# Nanobody variants against a DUF1476 domain-containing protein

The target is a DUF1476 domain-containing protein.

Target sequence: MTTFDDRERAHEAKFAHDAELNFKAEARRNRLLGEWAAGLLGKTGDDARAYALTVVTSDFDEPGDEDVFRKLAADLEGKADEETIRAKMVELRATAREQIISEI

Starting nanobody, numbered sequentially along the chain: EVQLVESGGGLVQPGRSLTLSCAASGFTGDINVTGWYRQAPGKQRELVAAIEGDVTHYADSVKGRFTISRDNAKNSIYLQMNSLRPEDTALYYCAALLQGRASAYWGQGTQVTVSS

Co-folded model of the target and the binder:
């Protein structure tokens, strides 16, 4: 039986070898982050979706997570601290990867 | 080589309209998320409009005047700019997340100048 750690290791290997899946998962993760942050900001419906789009587009300038983090930290001042935001970024990367795999 | 190519810029009088277009060359996959940005001299580049599926976002300064749209068959993105004002003068860039790529791609820009 595969352990939890073995399953997570398999996911990491798959995304490392498939740039297309990695691209989809990262975009999905940023949308999920935007939806989470929109909830903390009291946004719903189309407003929440439009906000999430701004999080996805914040990753356009440089590779990596820092542009996304800076946007979330600025937008969520007083609502979530750096530790909470970074933890959510890790959590939702895993969630996004699971969602992308389930859609294959 | 993959490139985003903007077109449709020019010099126009206040109150007139322009349509910008952005096409991906050298790429046949899906464009997931795209946006239009602009940079006026001496200012930071700002997001003007973005689109993903049926969801759109507009900067407050252009809401009601600009419309972003997508032609999925051509993998092309358009920005309809109506009621142009001198403060819309800027170099306009398209940017997109392209399927199978690790970062956004940027065009070289098209100049829009609104002047009497």
């Amino acid at each position: 039986m595969t352990t939890f750690d073995d399953r997570e290791r398999a996911h990491e290997a798959k995304f490392a070898h498939d740039a297309e899946l990695n691209f989809k998962a990262e975009a999905r993760r940023n949308r999920l982050l935007g939806e989470w942050a929109a909830g903390l900001l009291g946004k719903t419906g189309d407003d929440a979706r439009a906000y999430a789009l701004t999080v996805v587009t914040s990753d356009f300038d440089e590779p990596g997570d820092e542009d996304v983090f800076r946007k979330l930290a600025a937008d969520l001042e007083g609502k979530a601290d750096e530790e909470t935001i970074r933890a959510k970024m890790v959590e939702l990367r895993a969630t996004a990867r699971e969602q992308i795999i389930s859609e294959i | 080589e993959v490139q985003l190519v903007e077109s449709g810029g020019g010099l126009v009088q206040p109150g007139r309209s322009l349509t910008l277009s952005c096409a991906a060359s050298g790429f046949t996959g899906d464009i997931n998320v795209t946006g239009w940005y602009r940079q006026a001299p001496g200012k930071q580049r700002e997001l003007v409009a973005a689109i993903e599926g049926d969801v759109t976002h507009y900067a407050d300064s252009v809401k009601g005047r600009f419309t972003i749209s997508r032609d999925n068959a051509k993998n092309s993105i358009y920005l309809q700019m109506n009621s142009l004002r001198p403060e819309d003068t800027a170099l306009y860039y398209c940017a997109a997340l392209l399927q199978g790529r690790a970062s956004a791609y940027w065009g070289q820009g098209t100049q829009v100048t609104v002047s009497s």

All structures and binding changes here come from a model's predictions, not from measurements.

## Leucine in place of Ala96

Leucine in place of Ala96, in the binder's CDR3, is predicted to weaken binding. The alanine only grazes the target's Phe60, and with leucine the model cannot place the binder reliably. The larger side chain may lack room. Ala96 stays.

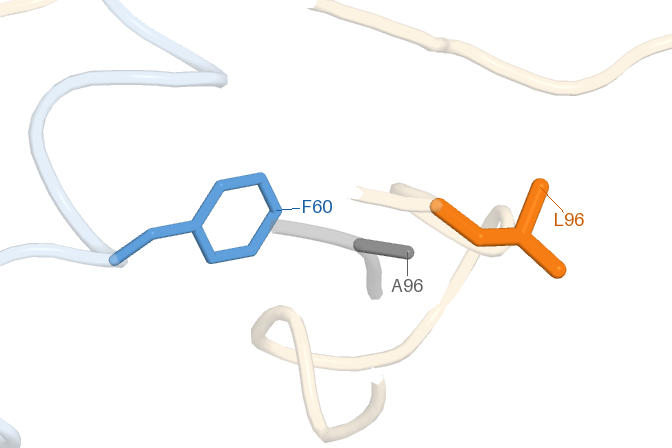
Leucine (orange, new) in place of Ala96 (gray, old), with the target's Phe60 (blue). Dashes in these pictures mark polar contacts in a single prediction; the text counts only contacts that most of the models share.

## Tyrosine in place of Glu52

With tyrosine in place of Glu52 in CDR2, predicted affinity decreases. Glutamate forms a salt bridge with the target's Arg31 and rests against its Leu53. Tyrosine lacks the negative charge, which may be why no dependable complex emerges. Glu52 is kept.

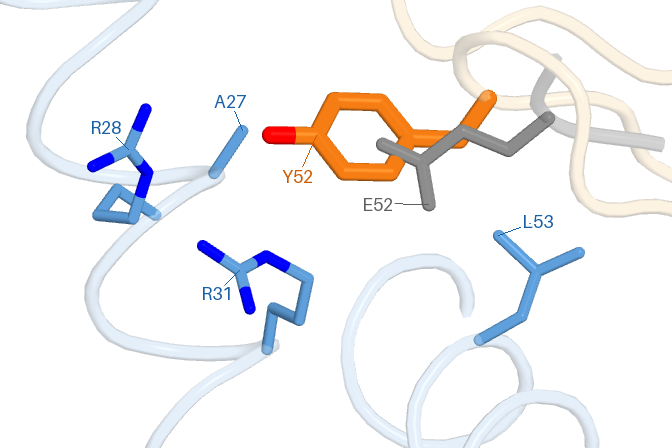
Tyrosine in place of Glu52, with target residues Ala27, Arg28, Arg31 and Leu53.

## Lysine in place of Arg101

Lysine in place of Arg101, in CDR3, is predicted to strengthen binding. Arginine brushes the target's Phe23, while lysine brushes both Phe23 and Glu20. Its positive charge may sit better near that glutamate, though such light contacts explain little. This candidate becomes the best design so far.

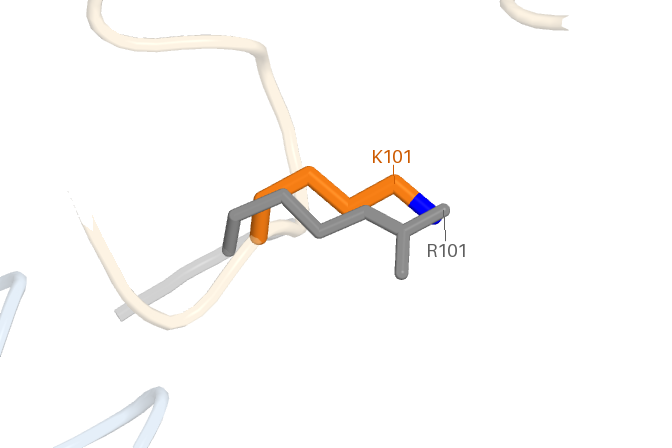
Lysine in place of Arg101, with the old binder laid onto the new pose and no target residue close enough to draw.

## Serine in place of Lys101, glycine in place of Ala102

A candidate with serine in place of Lys101 and glycine in place of Ala102 scores far below the best design so far. Ala102 lies against the target's helical Ala19 and Glu20, and the variant has no trustworthy placement. Lost charge, lost packing or a looser CDR3 could each contribute. Neither mutation is kept.

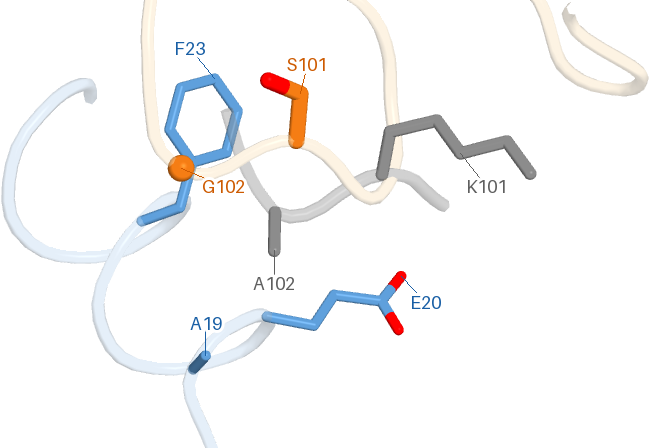
Serine in place of Lys101 and glycine in place of Ala102, with target residues Ala19, Glu20 and Phe23.

## Asparagine in place of Lys101

Asparagine in place of Lys101 is computed to be strongly unfavorable. Lysine only skims the target's Glu20 and Phe23, yet without it the binding mode becomes uncertain. Its length or charge seems to matter more than those contacts suggest, and it stays.

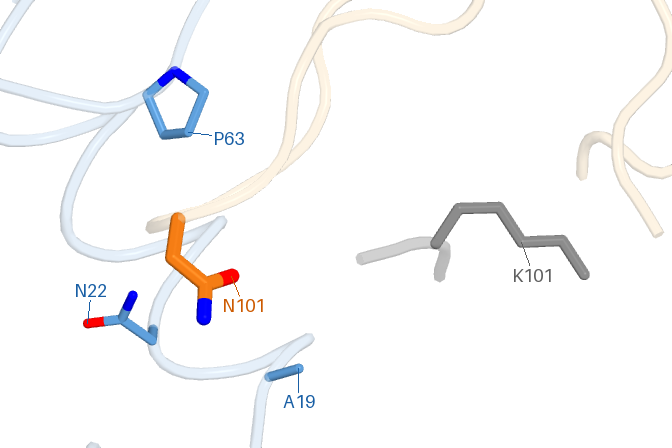
Asparagine in place of Lys101, laid onto the earlier design's pose, with target residues Ala19, Asn22 and Pro63.

## Methionine in place of Ser103

Methionine in place of Ser103, in CDR3, makes the nanobody less likely to bind, by the model. Both side chains make only glancing contact with the target's Phe23, so the added hydrophobic surface appears to gain no packing. The serine remains.

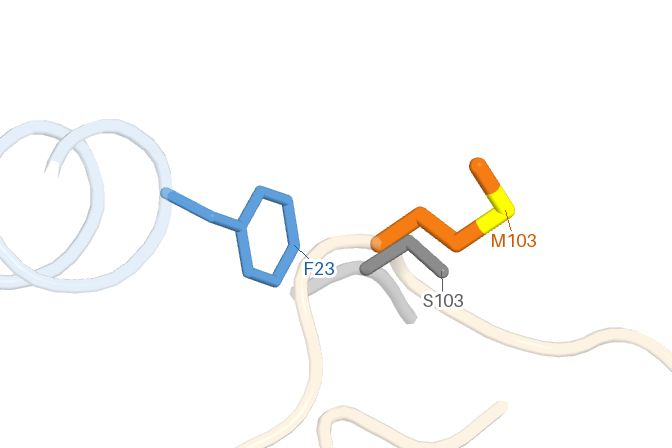
Methionine in place of Ser103, with the target's Phe23.

## Leucine in place of Ser103

Leucine in place of Ser103 scores below the best design so far. The marginal contact with the target's Phe23 is again unchanged and does not explain the loss. Leucine is not carried forward.

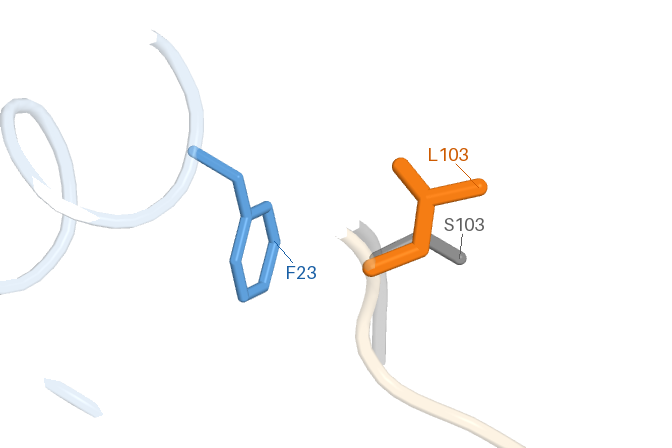
Leucine in place of Ser103, with the target's Phe23.

## Phenylalanine in place of Ile51, methionine in place of Ala95

Together, phenylalanine in place of Ile51 in CDR2 and methionine in place of Ala95 in CDR3 are predicted to weaken binding. Ile51 hardly reaches the target's Leu53, whereas Ala95 sits against its Phe60. The model finds no convincing complex, perhaps because of crowding at either position. Both mutations are dropped.

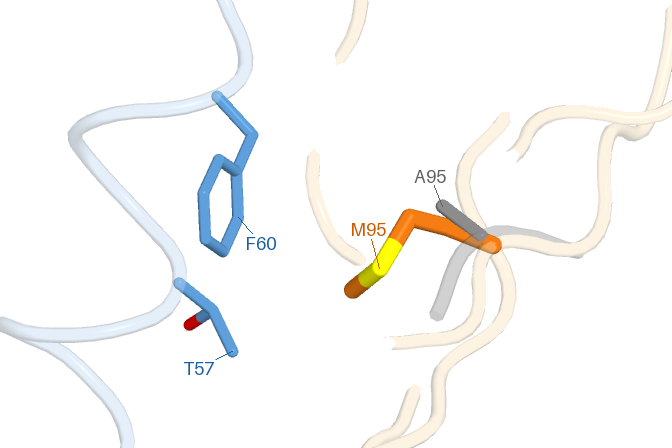
Methionine in place of Ala95, with target residues Thr57 and Phe60.

## Leucine in place of Val33, phenylalanine in place of Lys101

With leucine in place of Val33 in CDR1 and phenylalanine in place of Lys101, predicted affinity falls. Val33 presses on the target's Phe60, where leucine may fit less well, and phenylalanine removes the charge near the target's Glu20. The binder's placement is uncertain and the two effects cannot be separated. Neither mutation is kept.

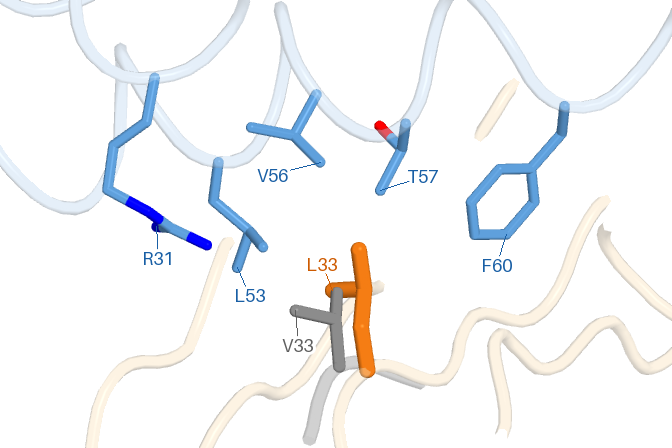
Leucine in place of Val33, with target residues Arg31, Leu53, Val56, Thr57 and Phe60.

## Valine in place of Leu97, phenylalanine in place of Ala104

Pairing valine in place of Leu97 with phenylalanine in place of Ala104 is computed to be unfavorable. Both original CDR3 residues meet the target's Phe60, and Leu97 also meets its Phe23. An extra ring could crowd this cluster, but the candidate has no reliable pose and either mutation could be responsible. Both are set aside.

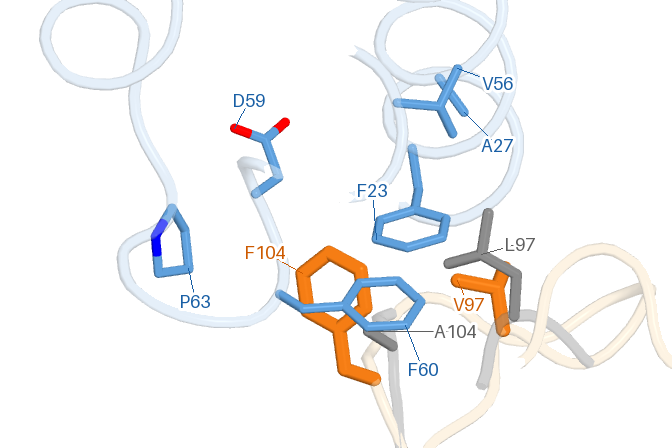
Valine in place of Leu97 and phenylalanine in place of Ala104, with target residues including Phe23 and Phe60.

## Isoleucine in place of both Ala50 and Glu52

Isoleucine in place of both Ala50 and Glu52, in the binder's CDR2, sharply decreases predicted affinity. The original residues both lean on the target's Leu53, and Glu52 pairs with its Arg31. Added branched bulk, the missing salt bridge or both may explain why the model cannot settle on a complex. The pair is discarded.

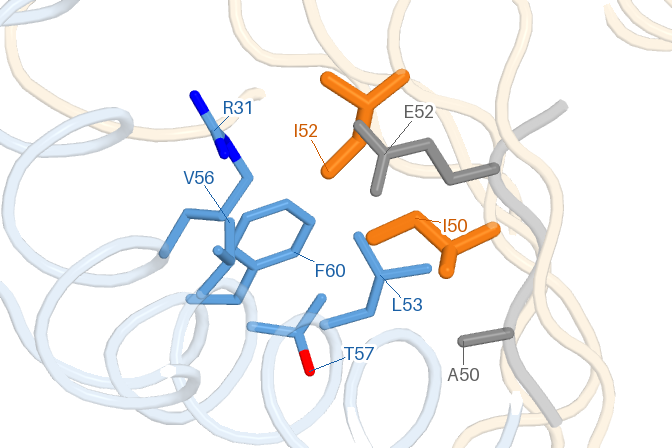
Isoleucine in place of the binder's Ala50 and Glu52, with target residues including Arg31 and Leu53.

## Leucine in place of Ala104

Leucine in place of Ala104 is predicted to weaken binding. Alanine's methyl group fits against the target's Phe60, while the leucine variant cannot be placed with confidence. This suggests limited room, consistent with the candidate that carries phenylalanine here. Ala104 stays.

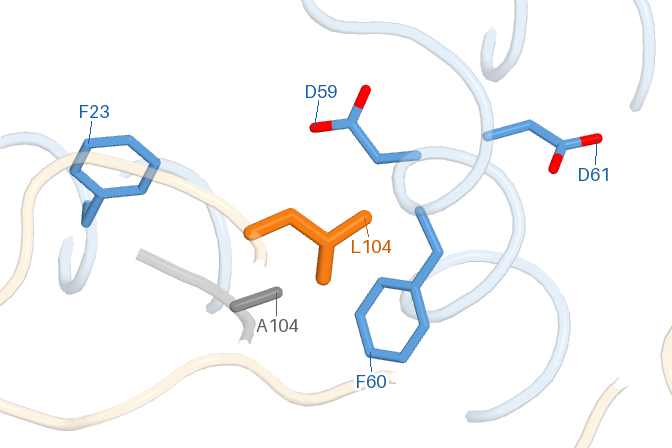
Leucine in place of Ala104, with target residues Phe23, Asp59, Phe60 and Asp61.

## Tyrosine in place of Glu52, alongside Lys101

Tyrosine in place of Glu52, now in the design carrying Lys101, scores far below the best design so far. Again, no dependable arrangement replaces glutamate's contacts with the target's Arg31 and Leu53. Each candidate lacking this negative charge scores lower, which points to the salt bridge. Glu52 is retained.

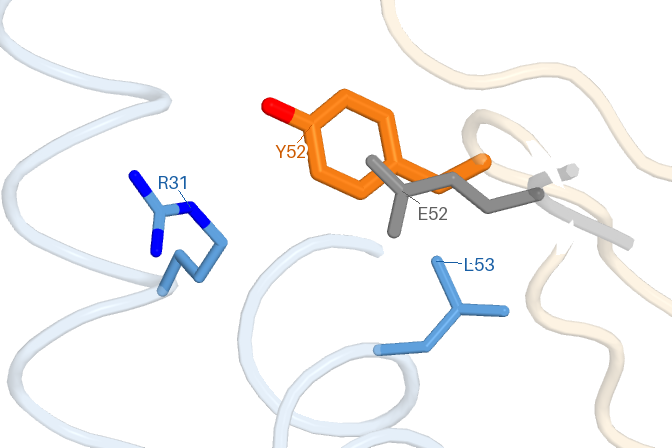
Tyrosine in place of Glu52, with target residues Arg31 and Leu53.

## Alanine in place of Leu97

Alanine in place of Leu97 makes the nanobody more likely to bind, by the model. Like leucine, alanine rests against the target's Phe23 and Phe60, although the binder's Tyr37 now loses its packing against Phe60. The smaller side chain may accommodate the two rings more easily, but the contacts alone do not explain the gain. Ala97 is carried forward with Lys101.

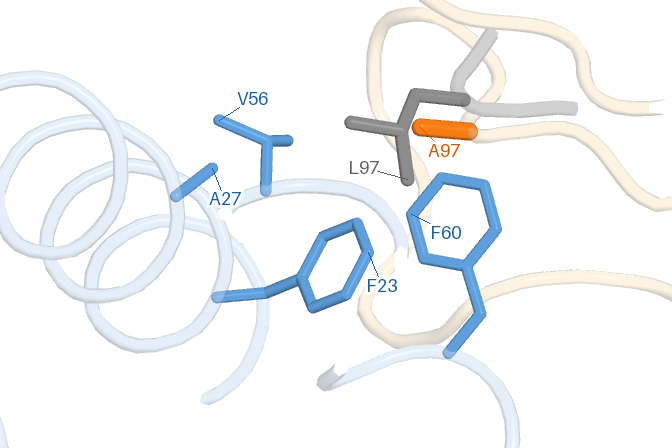
Alanine in place of Leu97, with target residues Phe23, Ala27, Val56 and Phe60.

## Valine in place of Ala102

With valine in place of Ala102 in CDR3, predicted affinity drops steeply. Alanine nestles against Ala19 on a target helix, and the valine variant yields no credible complex. A branched side chain may be too wide for that close approach. Ala102 stays.

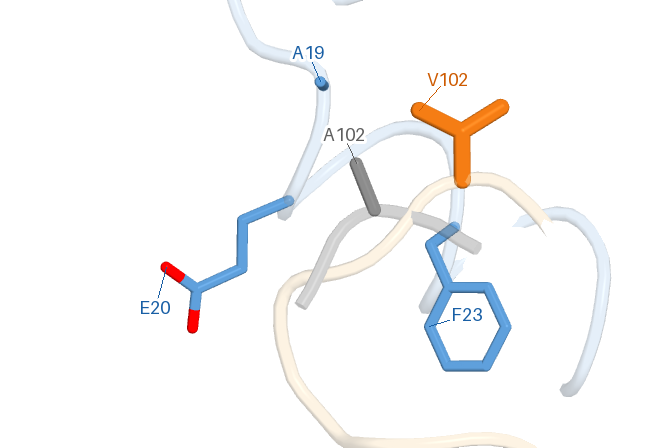
Valine in place of Ala102, with target residues Ala19, Glu20 and Phe23.

## Glutamate in place of His57

Glutamate in place of His57, in CDR2, is computed to be highly unfavorable. Histidine lies against the target's Thr54, and with glutamate the binder's position is unresolved. Losing the ring, or adding negative charge near an overall acidic target, could be the cause. His57 is kept.

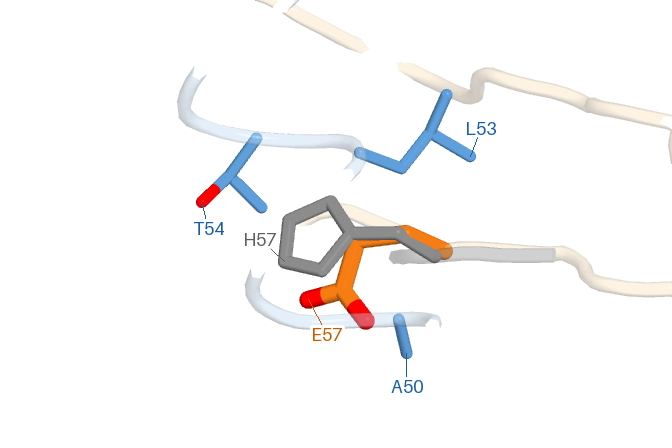
Glutamate in place of His57, with target residues Ala50, Leu53 and Thr54.

## Isoleucine in place of Thr56, arginine in place of Ser103

Together, isoleucine in place of Thr56 in CDR2 and arginine in place of Ser103 in CDR3 increase predicted affinity. Threonine grazes the target's Ala50 and Leu53, and isoleucine grazes only that Ala50. Arginine, like serine, just reaches the target's Phe23. These contacts do not account for the gain, and neither mutation can be credited alone. Both are carried forward.

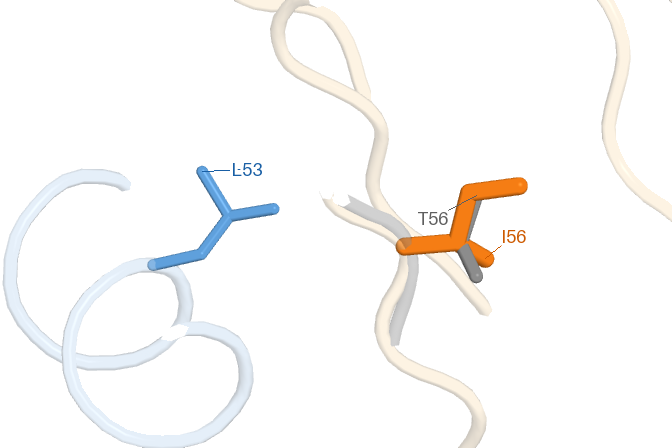
Isoleucine in place of Thr56, with the target's Leu53.

## Tryptophan in place of Ala50

Tryptophan in place of the binder's Ala50 is predicted to weaken binding greatly. Alanine tucks against the target's Leu53, where a large indole ring probably cannot fit, and the model gives no reliable complex. The alanine stays.

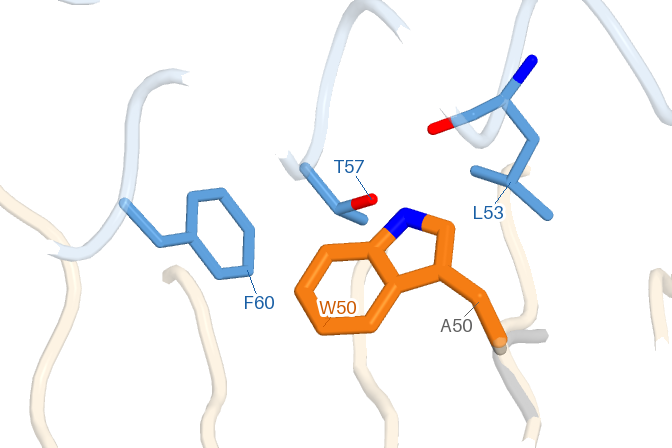
Tryptophan in place of the binder's Ala50, laid onto the earlier design's pose, with target residues Leu53, Thr57 and Phe60.

## The final design and what the predictions favor

The best design overall carries isoleucine in place of Thr56, alanine in place of Leu97, lysine in place of Arg101 and arginine in place of Ser103. It scores far above the start, and its interface is predicted with moderate confidence.

Final sequence: EVQLVESGGGLVQPGRSLTLSCAASGFTGDINVTGWYRQAPGKQRELVAAIEGDVIHYADSVKGRFTISRDNAKNSIYLQMNSLRPEDTALYYCAAALQGKARAYWGQGTQVTVSS

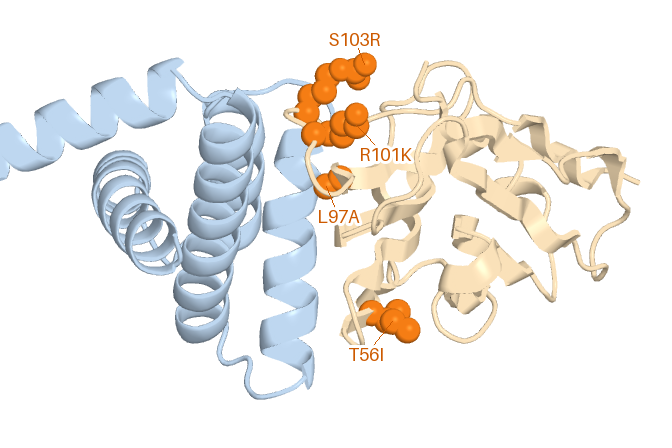
The final complex, with the target in pale blue, the binder in pale orange and side chains that differ from the start as orange spheres.

The predictions favor a binder that surrounds the target's Phe60 with compact nonpolar side chains at Val33, Ala97 and Ala104, plus the framework's aromatic Trp106. The framework also supplies polar contacts: Trp106 and Tyr37 hydrogen-bond to the target's backbone at Phe60 and Thr57, respectively, and Arg45 forms a salt bridge with the target's Asp61.

Along the target's helices, the model favors a negative charge at binder position 52 facing Arg31, alanine at 50 against Leu53, histidine at 57 against Thr54 and alanine at 102 against Ala19. The binder's Leu47 and Val55 add packing against the target's Thr54 and Arg49. At the edge of the interface, lysine is the preferred residue among those tried at 101, while Ile56 and Arg103 are supported only as a pair.

The predictions argue against extra bulk at binder positions 50, 96, 102 and 104, removing the charge at 52 or 101, glutamate at 57, and methionine or leucine at 103.